Substitutions in a minibinder against a DUF402 protein

The target is a DUF402 domain-containing protein from the Terrabacteria group, possibly a single domain of it.

Target sequence: MNDLHVTIPLGGYTIAYYWLDRPYNLYFWRDQAGNYLASYFNIVKNTKFEDNMVIFEDLIIDVLALPNGEYFILDEDELPEPFETFEKGYAKGALETLLSSMDDVLTQTIAESESIYNHKRFIPLLEKG

Starting binder: MKKGKREKIYLRIIEINGVKYAQIVDEDGNVLSPPALVLPSDDPDLRTIPQFPSEFTLRVRLR

All structures and binding effects described here are computed predictions, not measurements.

1. Q: What does E7F/I9L/S54W do to the starting binder, the first incumbent? A: It is predicted to be severely damaging. Binder Glu7 and Ile9 originally form backbone hydrogen bonds with target Asp58 and Phe56, while binder Ser54 only grazes target Leu10. The mutant has no reliable modelled pose, so the responsible substitution cannot be identified.

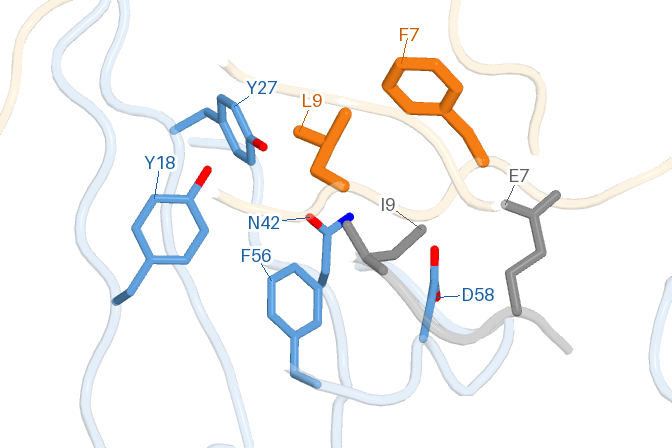
I9L and E7F near target Phe56 and Asp58, with old side chains gray, new ones orange and target residues blue. Dashes in these pictures mark polar contacts in a single prediction; only those that persist from model to model count as bonds in the text.

2. Q: How does R12F/I49T fare? A: It scores far below the incumbent. Binder Arg12 lies against target Met53, and binder Ile49 against target Phe122 and Leu126. Smaller, polar threonine may suit that hydrophobic patch poorly, but no dependable pose emerges to test the idea.

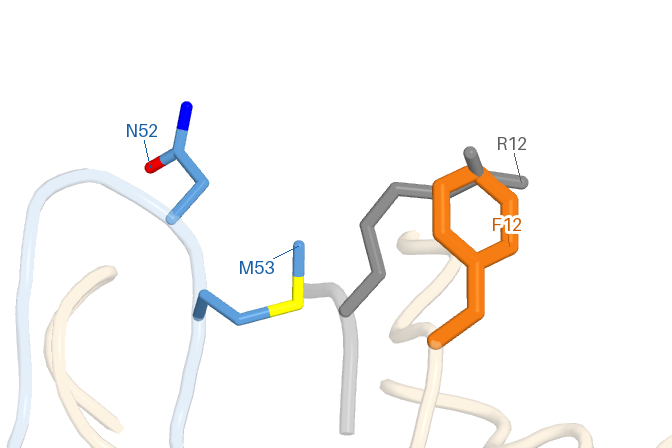
R12F near target Asn52 and Met53.

3. Q: What follows from E7V/D45S/F52L? A: This mutant is expected to reduce affinity sharply, and its placement is uncertain. Serine removes the like-charge pairing of binder Asp45 with target Asp21, while leucine replaces the binder ring resting on target Thr14. Any electrostatic relief appears to be outweighed.

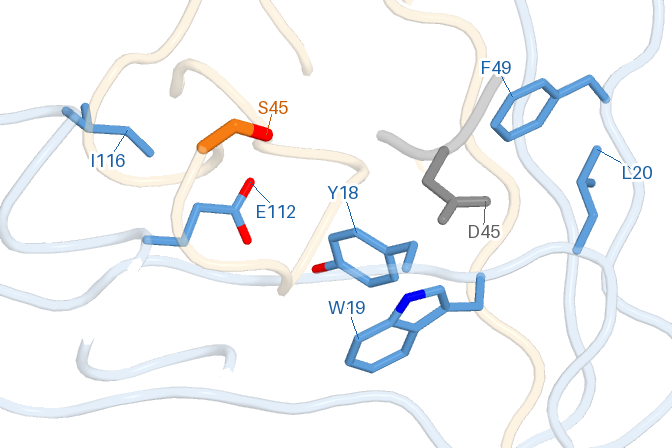
D45S near target Trp19, Leu20 and Glu112.

4. Q: What happens with E7Y/L62F, in two binder loops? A: The pair is predicted to be highly damaging. Binder Leu62 normally pairs with the backbone of target Asn2 and nestles against target Leu4 and Phe72. A ring might crowd that site, but the mutant yields no trustworthy pose, and binder Tyr7 could equally be responsible.

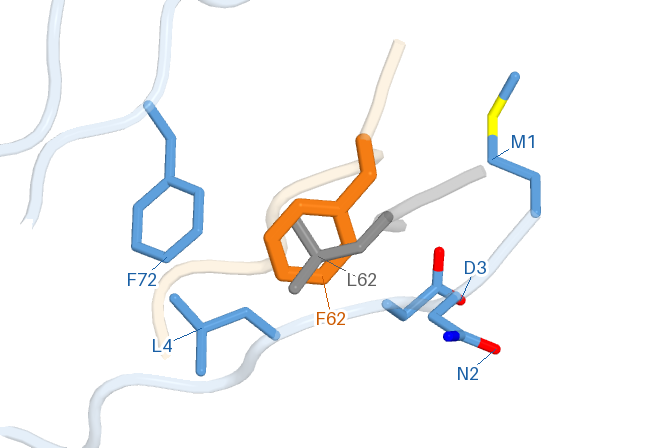
L62F near target Asn2, Leu4 and Phe72.

5. Q: And E7M/F56S? A: It scores far below the incumbent, again without a convincing pose. Binder Phe56 both pairs with and covers target Ile8, and serine offers little nonpolar surface in its place. Every hydrophobic replacement of binder Glu7 so far has fared badly, though always alongside other substitutions.

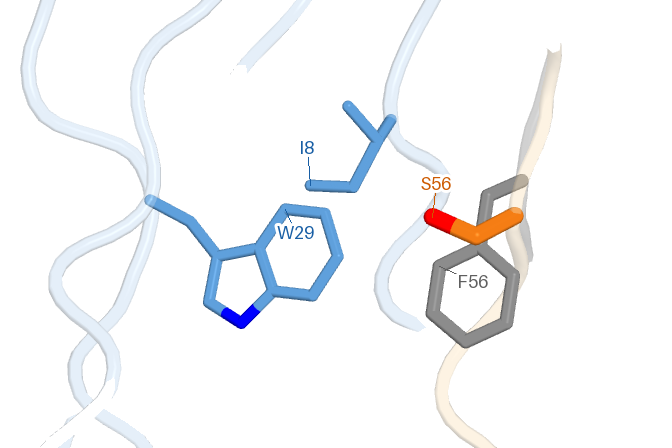
F56S near target Ile8 and Trp29.

6. Q: What is the effect of G4T/P50H? A: It is predicted to be advantageous and becomes the incumbent. Binder Thr4, like the glycine, only brushes target Ile60. Binder Pro50 lay on target Thr14 and Ala16, whereas the histidine meets target Tyr13 and hydrogen-bonds to target His119. Proline lacks a backbone NH, so its removal may ease pairing along the binder's fourth strand. That strand also shifts, with binder Arg47 replacing Leu46 as the partner of target Tyr18.

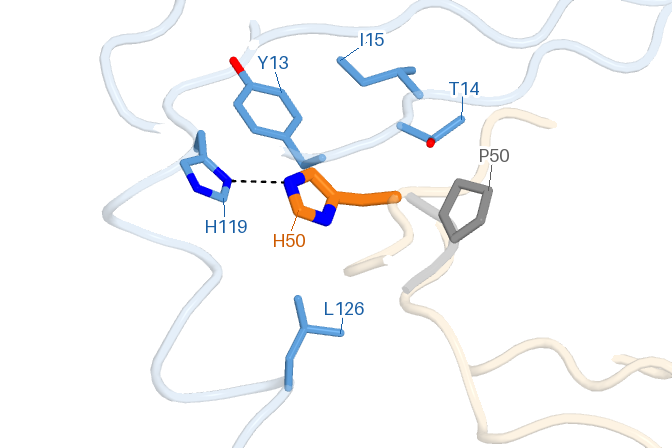
P50H near target Tyr13, Thr14 and His119.

7. Q: How does R6D/R47Y compare? A: It is predicted to be tolerated, scoring about level, and is not kept. Binder Tyr47 preserves the arginine's contacts with target Tyr18, Phe49 and Val54 and adds target Leu20. Binder Asp6 turns salt bridges with target Glu57 and Glu87 into like-charge encounters. Either the effects cancel or those bridges matter little.

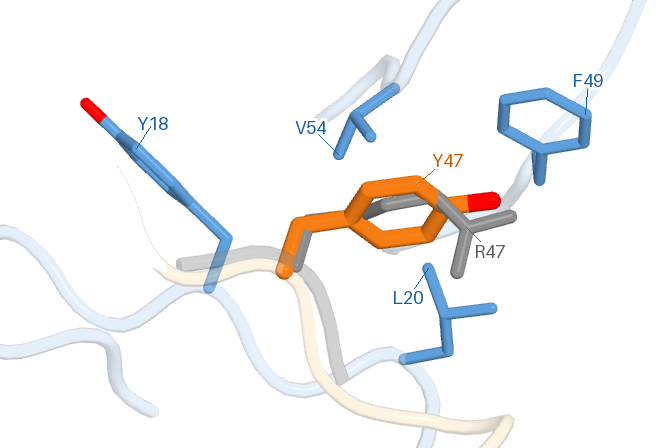
R47Y near target Tyr18, Leu20, Phe49 and Val54.

8. Q: What about L46D/R47Y? A: A large drop in affinity is expected. Binder Leu46 rests on target Tyr17 and Trp19, but aspartate finds no stable partner, and binder Tyr47 now merely skims target Ala16. Since R47Y was tolerated in mutant 7, the likelier cause is a charge placed against aromatic rings.

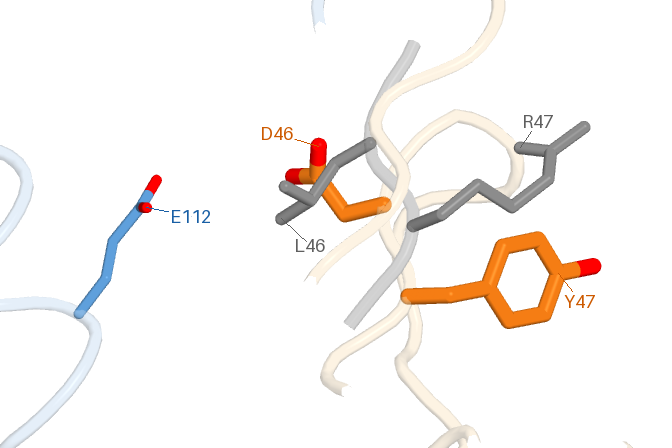
R47Y and L46D with target Glu112.

9. Q: What does L58V/R59F do in the binder's fifth strand? A: It scores far below the incumbent. Binder Leu58 loses its backbone pairing with target Val6 and its seat on target Trp29, Tyr40 and Leu64. Binder Arg59's salt bridge to target Asp3 disappears, as does binder Leu62's hold on target Asn2. The strand seems dislodged, through either substitution or both.

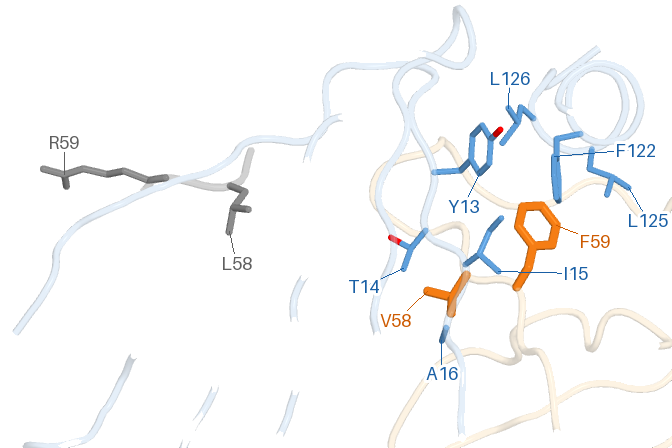
L58V and R59F with target Thr14, Phe122 and Leu126.

10. Q: How does L11F/L37S perform? A: It is predicted to be strongly damaging, with no credible pose. Binder Leu11 sits on target Tyr18 and Val54, and binder Leu37 on the helical target residues Phe122, Leu125 and Leu126. Serine probably cannot cover that greasy surface, though the bulkier binder Phe11 may contribute.

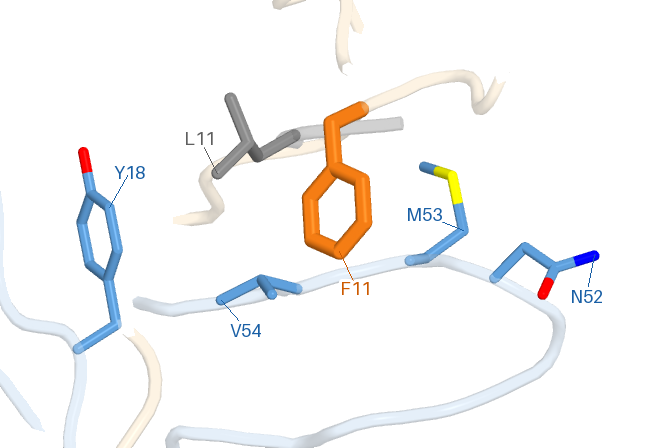
L11F near target Tyr18 and Val54.

11. Q: Does R6K/F52Y change anything? A: The pair is predicted to be tolerated, with no clear gain, so the incumbent stays. Binder Lys6 keeps the salt bridge to target Glu87 but not Glu57. The ring at binder position 52 leaves target Tyr13 and His119 for Glu127. Both substitutions are conservative, which may explain the even result.

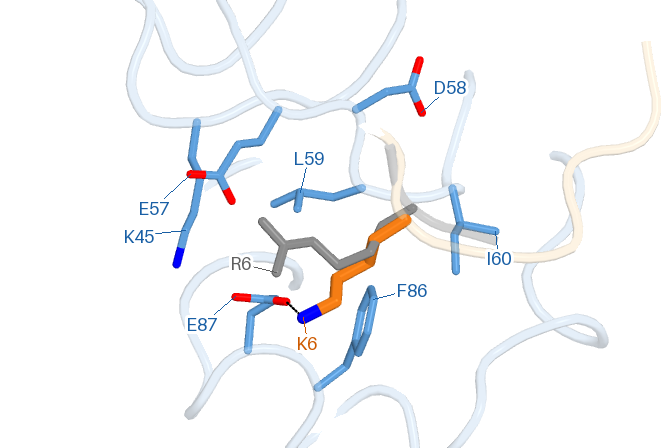
R6K near target Glu57, Phe86 and Glu87.

12. Q: Where does K2S/L37M land? A: It scores below the incumbent. Binder position 2 has little target contact either way. Binder Met37 retains target Phe122 and Leu125 but misses Leu126, and binder Arg59 loses its bridge to target Asp3. Branched leucine may fill the patch better than flexible methionine.

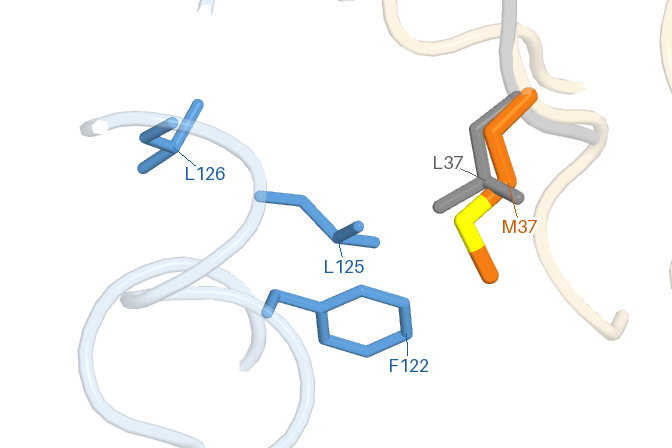
L37M near target Phe122, Leu125 and Leu126.

13. Q: What comes of K5R/L46K? A: It is expected to reduce affinity. Binder position 5 still only grazes target Ile60. Binder Lys46 keeps target Trp19 and gains a salt bridge to target Glu112, but gives up target Tyr17. Together with mutant 8, this suggests that position 46 prefers a nonpolar side chain to either charge.

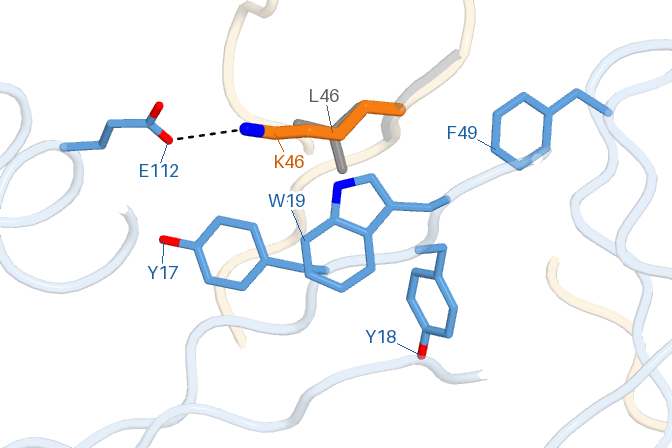
L46K near target Tyr17, Trp19 and Glu112.

14. Q: How does D45R/I49L fare? A: It is expected to enhance affinity and takes over as the incumbent. Binder Asp45 sat near the like-charged target Asp21, whereas arginine lies on target Trp19 and bridges to target Glu112, plausibly suiting both ring and acid. Binder position 49 moves from target Ala16 and Tyr18 to Tyr13 and Phe122. The strand shifts again, with binder Pro44 now pairing with target Leu20, and neither substitution can take sole credit.

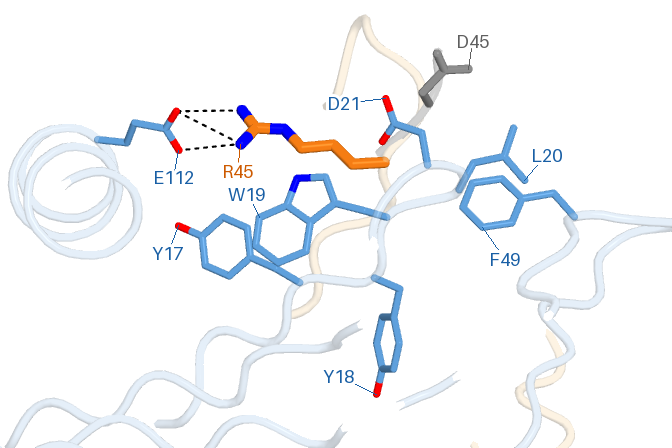
D45R near target Trp19, Asp21 and Glu112.

15. Q: What is the result of L49D/R61Q? A: It scores far below the incumbent. Binder Asp49 only skirts target Tyr13 and loses the leucine's contact with target Phe122. Binder Arg61 had little contact, and the glutamine reaches target Met1. A carboxylate at an aromatic patch is the likelier problem, in keeping with mutant 2.

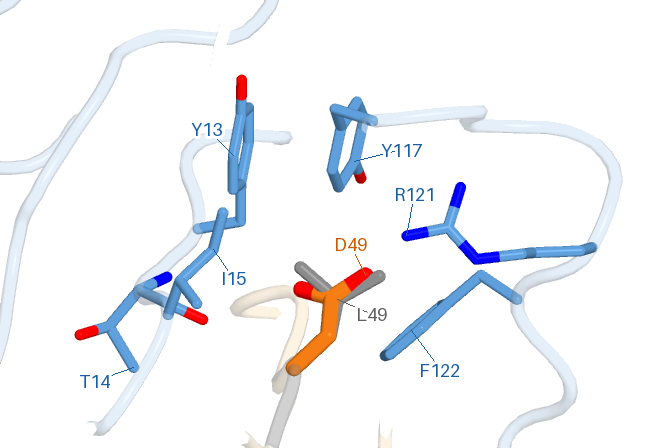
L49D near target Tyr13, Tyr117 and Phe122.

16. Q: And L11F/I13T/F56V? A: A steep loss of affinity is predicted. Binder Phe11 keeps its contacts with target Tyr18 and Val54, and binder Thr13 adds a hydrogen bond to target Asn52. Binder Val56 keeps its backbone pairing with target Ile8 but no longer covers it, and binder Leu58 loses target Tyr40. Lost hydrophobic packing may be the cause, although L11F also appeared in mutant 10.

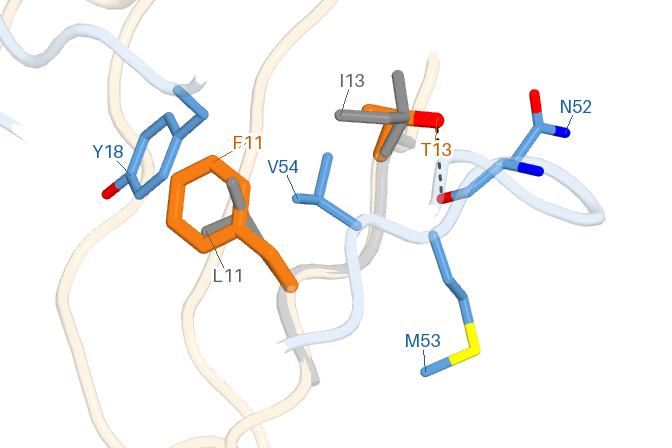
L11F and I13T near target Tyr18, Asn52 and Val54.

17. Q: What does V19R/R47V/F52Y bring? A: It is predicted to be advantageous and is carried forward. Binder Val19 had no lasting contact, but arginine reaches target Leu125 and hydrogen-bonds to its backbone. Binder Val47 stays on target Tyr17 and trades a salt bridge with target Glu112 for contact with target Tyr117. Binder Tyr52 remains on target Ile8 and Tyr13 and adds a hydrogen bond to target Thr14. Any of these may help, since F52Y brought no evident gain in mutant 11's different arrangement.

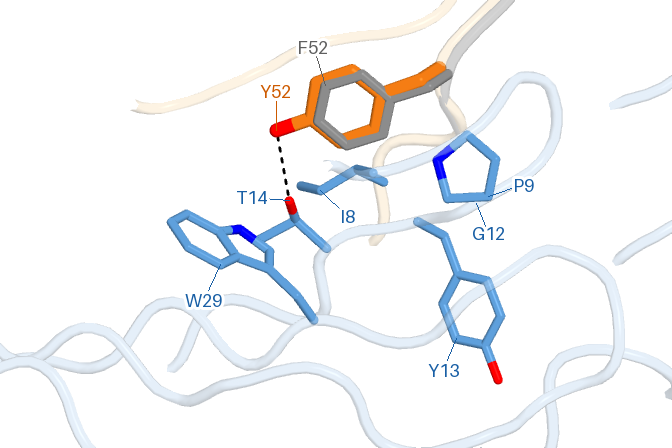
F52Y near target Ile8, Tyr13 and Thr14.

18. Q: How does Q51I/P53E/S54E compare? A: It scores below the incumbent. Binder Ile51 exchanges the glutamine's hydrogen bond to target Gly11 for pairing with target Thr14. Binder Glu53, unlike the barely engaged proline, contacts target Ile8 and Gly12 through Thr14, while binder position 54 stays peripheral. Binder Leu37 loses target Phe122, and binder Pro40 its hydrogen bond to target Tyr117, so the rearrangement may cost more than it adds.

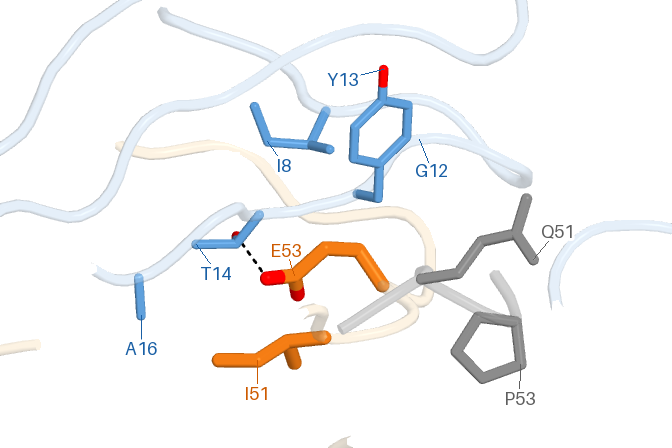
Q51I and P53E near target Ile8, Gly12 and Thr14.

19. Q: What happens with E7Q/R63N? A: It is predicted to be tolerated, leaving the incumbent in place. Binder Gln7 preserves the backbone bond to target Asp58, while binder Asn63 gives up the arginine's contact with target Asp77. Neither original charge seems essential.

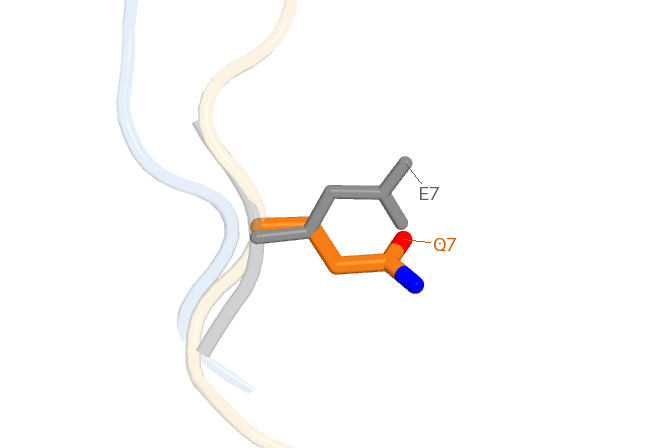
E7Q, with no target residue near enough to draw.

The best design is mutant 17, which carries G4T/V19R/D45R/R47V/I49L/P50H/F52Y and scores far above the start, with a confidently predicted interface.

Final binder: MKKTKREKIYLRIIEINGRKYAQIVDEDGNVLSPPALVLPSDDPRLVTLHQYPSEFTLRVRLR

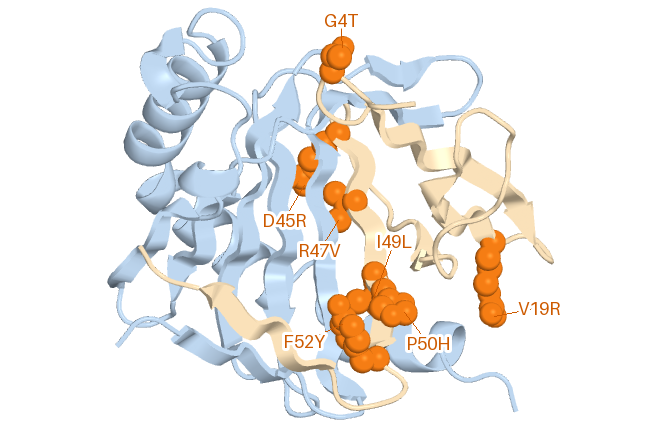
The final complex, with the target pale blue, the binder pale orange and side chains that differ from the start as orange spheres.

For this target, the predictions favor backbone pairing along three binder stretches, 7–13, 44–52 and 56–62, supported by hydrophobic side chains. These include binder Leu46 against target Tyr18 and Val54, Phe56 over target Ile8, Leu58 against target Trp29 and Tyr40, and Leu37 and Leu49 on the target helix bearing Phe122 and Leu126. They also favor arginine at binder position 45 between target Trp19 and Glu112, arginine at 19 reaching target Leu125, valine at 47 on target Tyr17, histidine over proline at 50, and tyrosine at 52 beside target Thr14. The charges at binder positions 6, 7 and 63 look negotiable.

The predictions disfavor charges at binder positions 46 and 49, smaller side chains at 37, 56 and 58, phenylalanine at 11 and hydrophobic residues at 7. Because every mutant combines substitutions, each of these preferences remains an inference.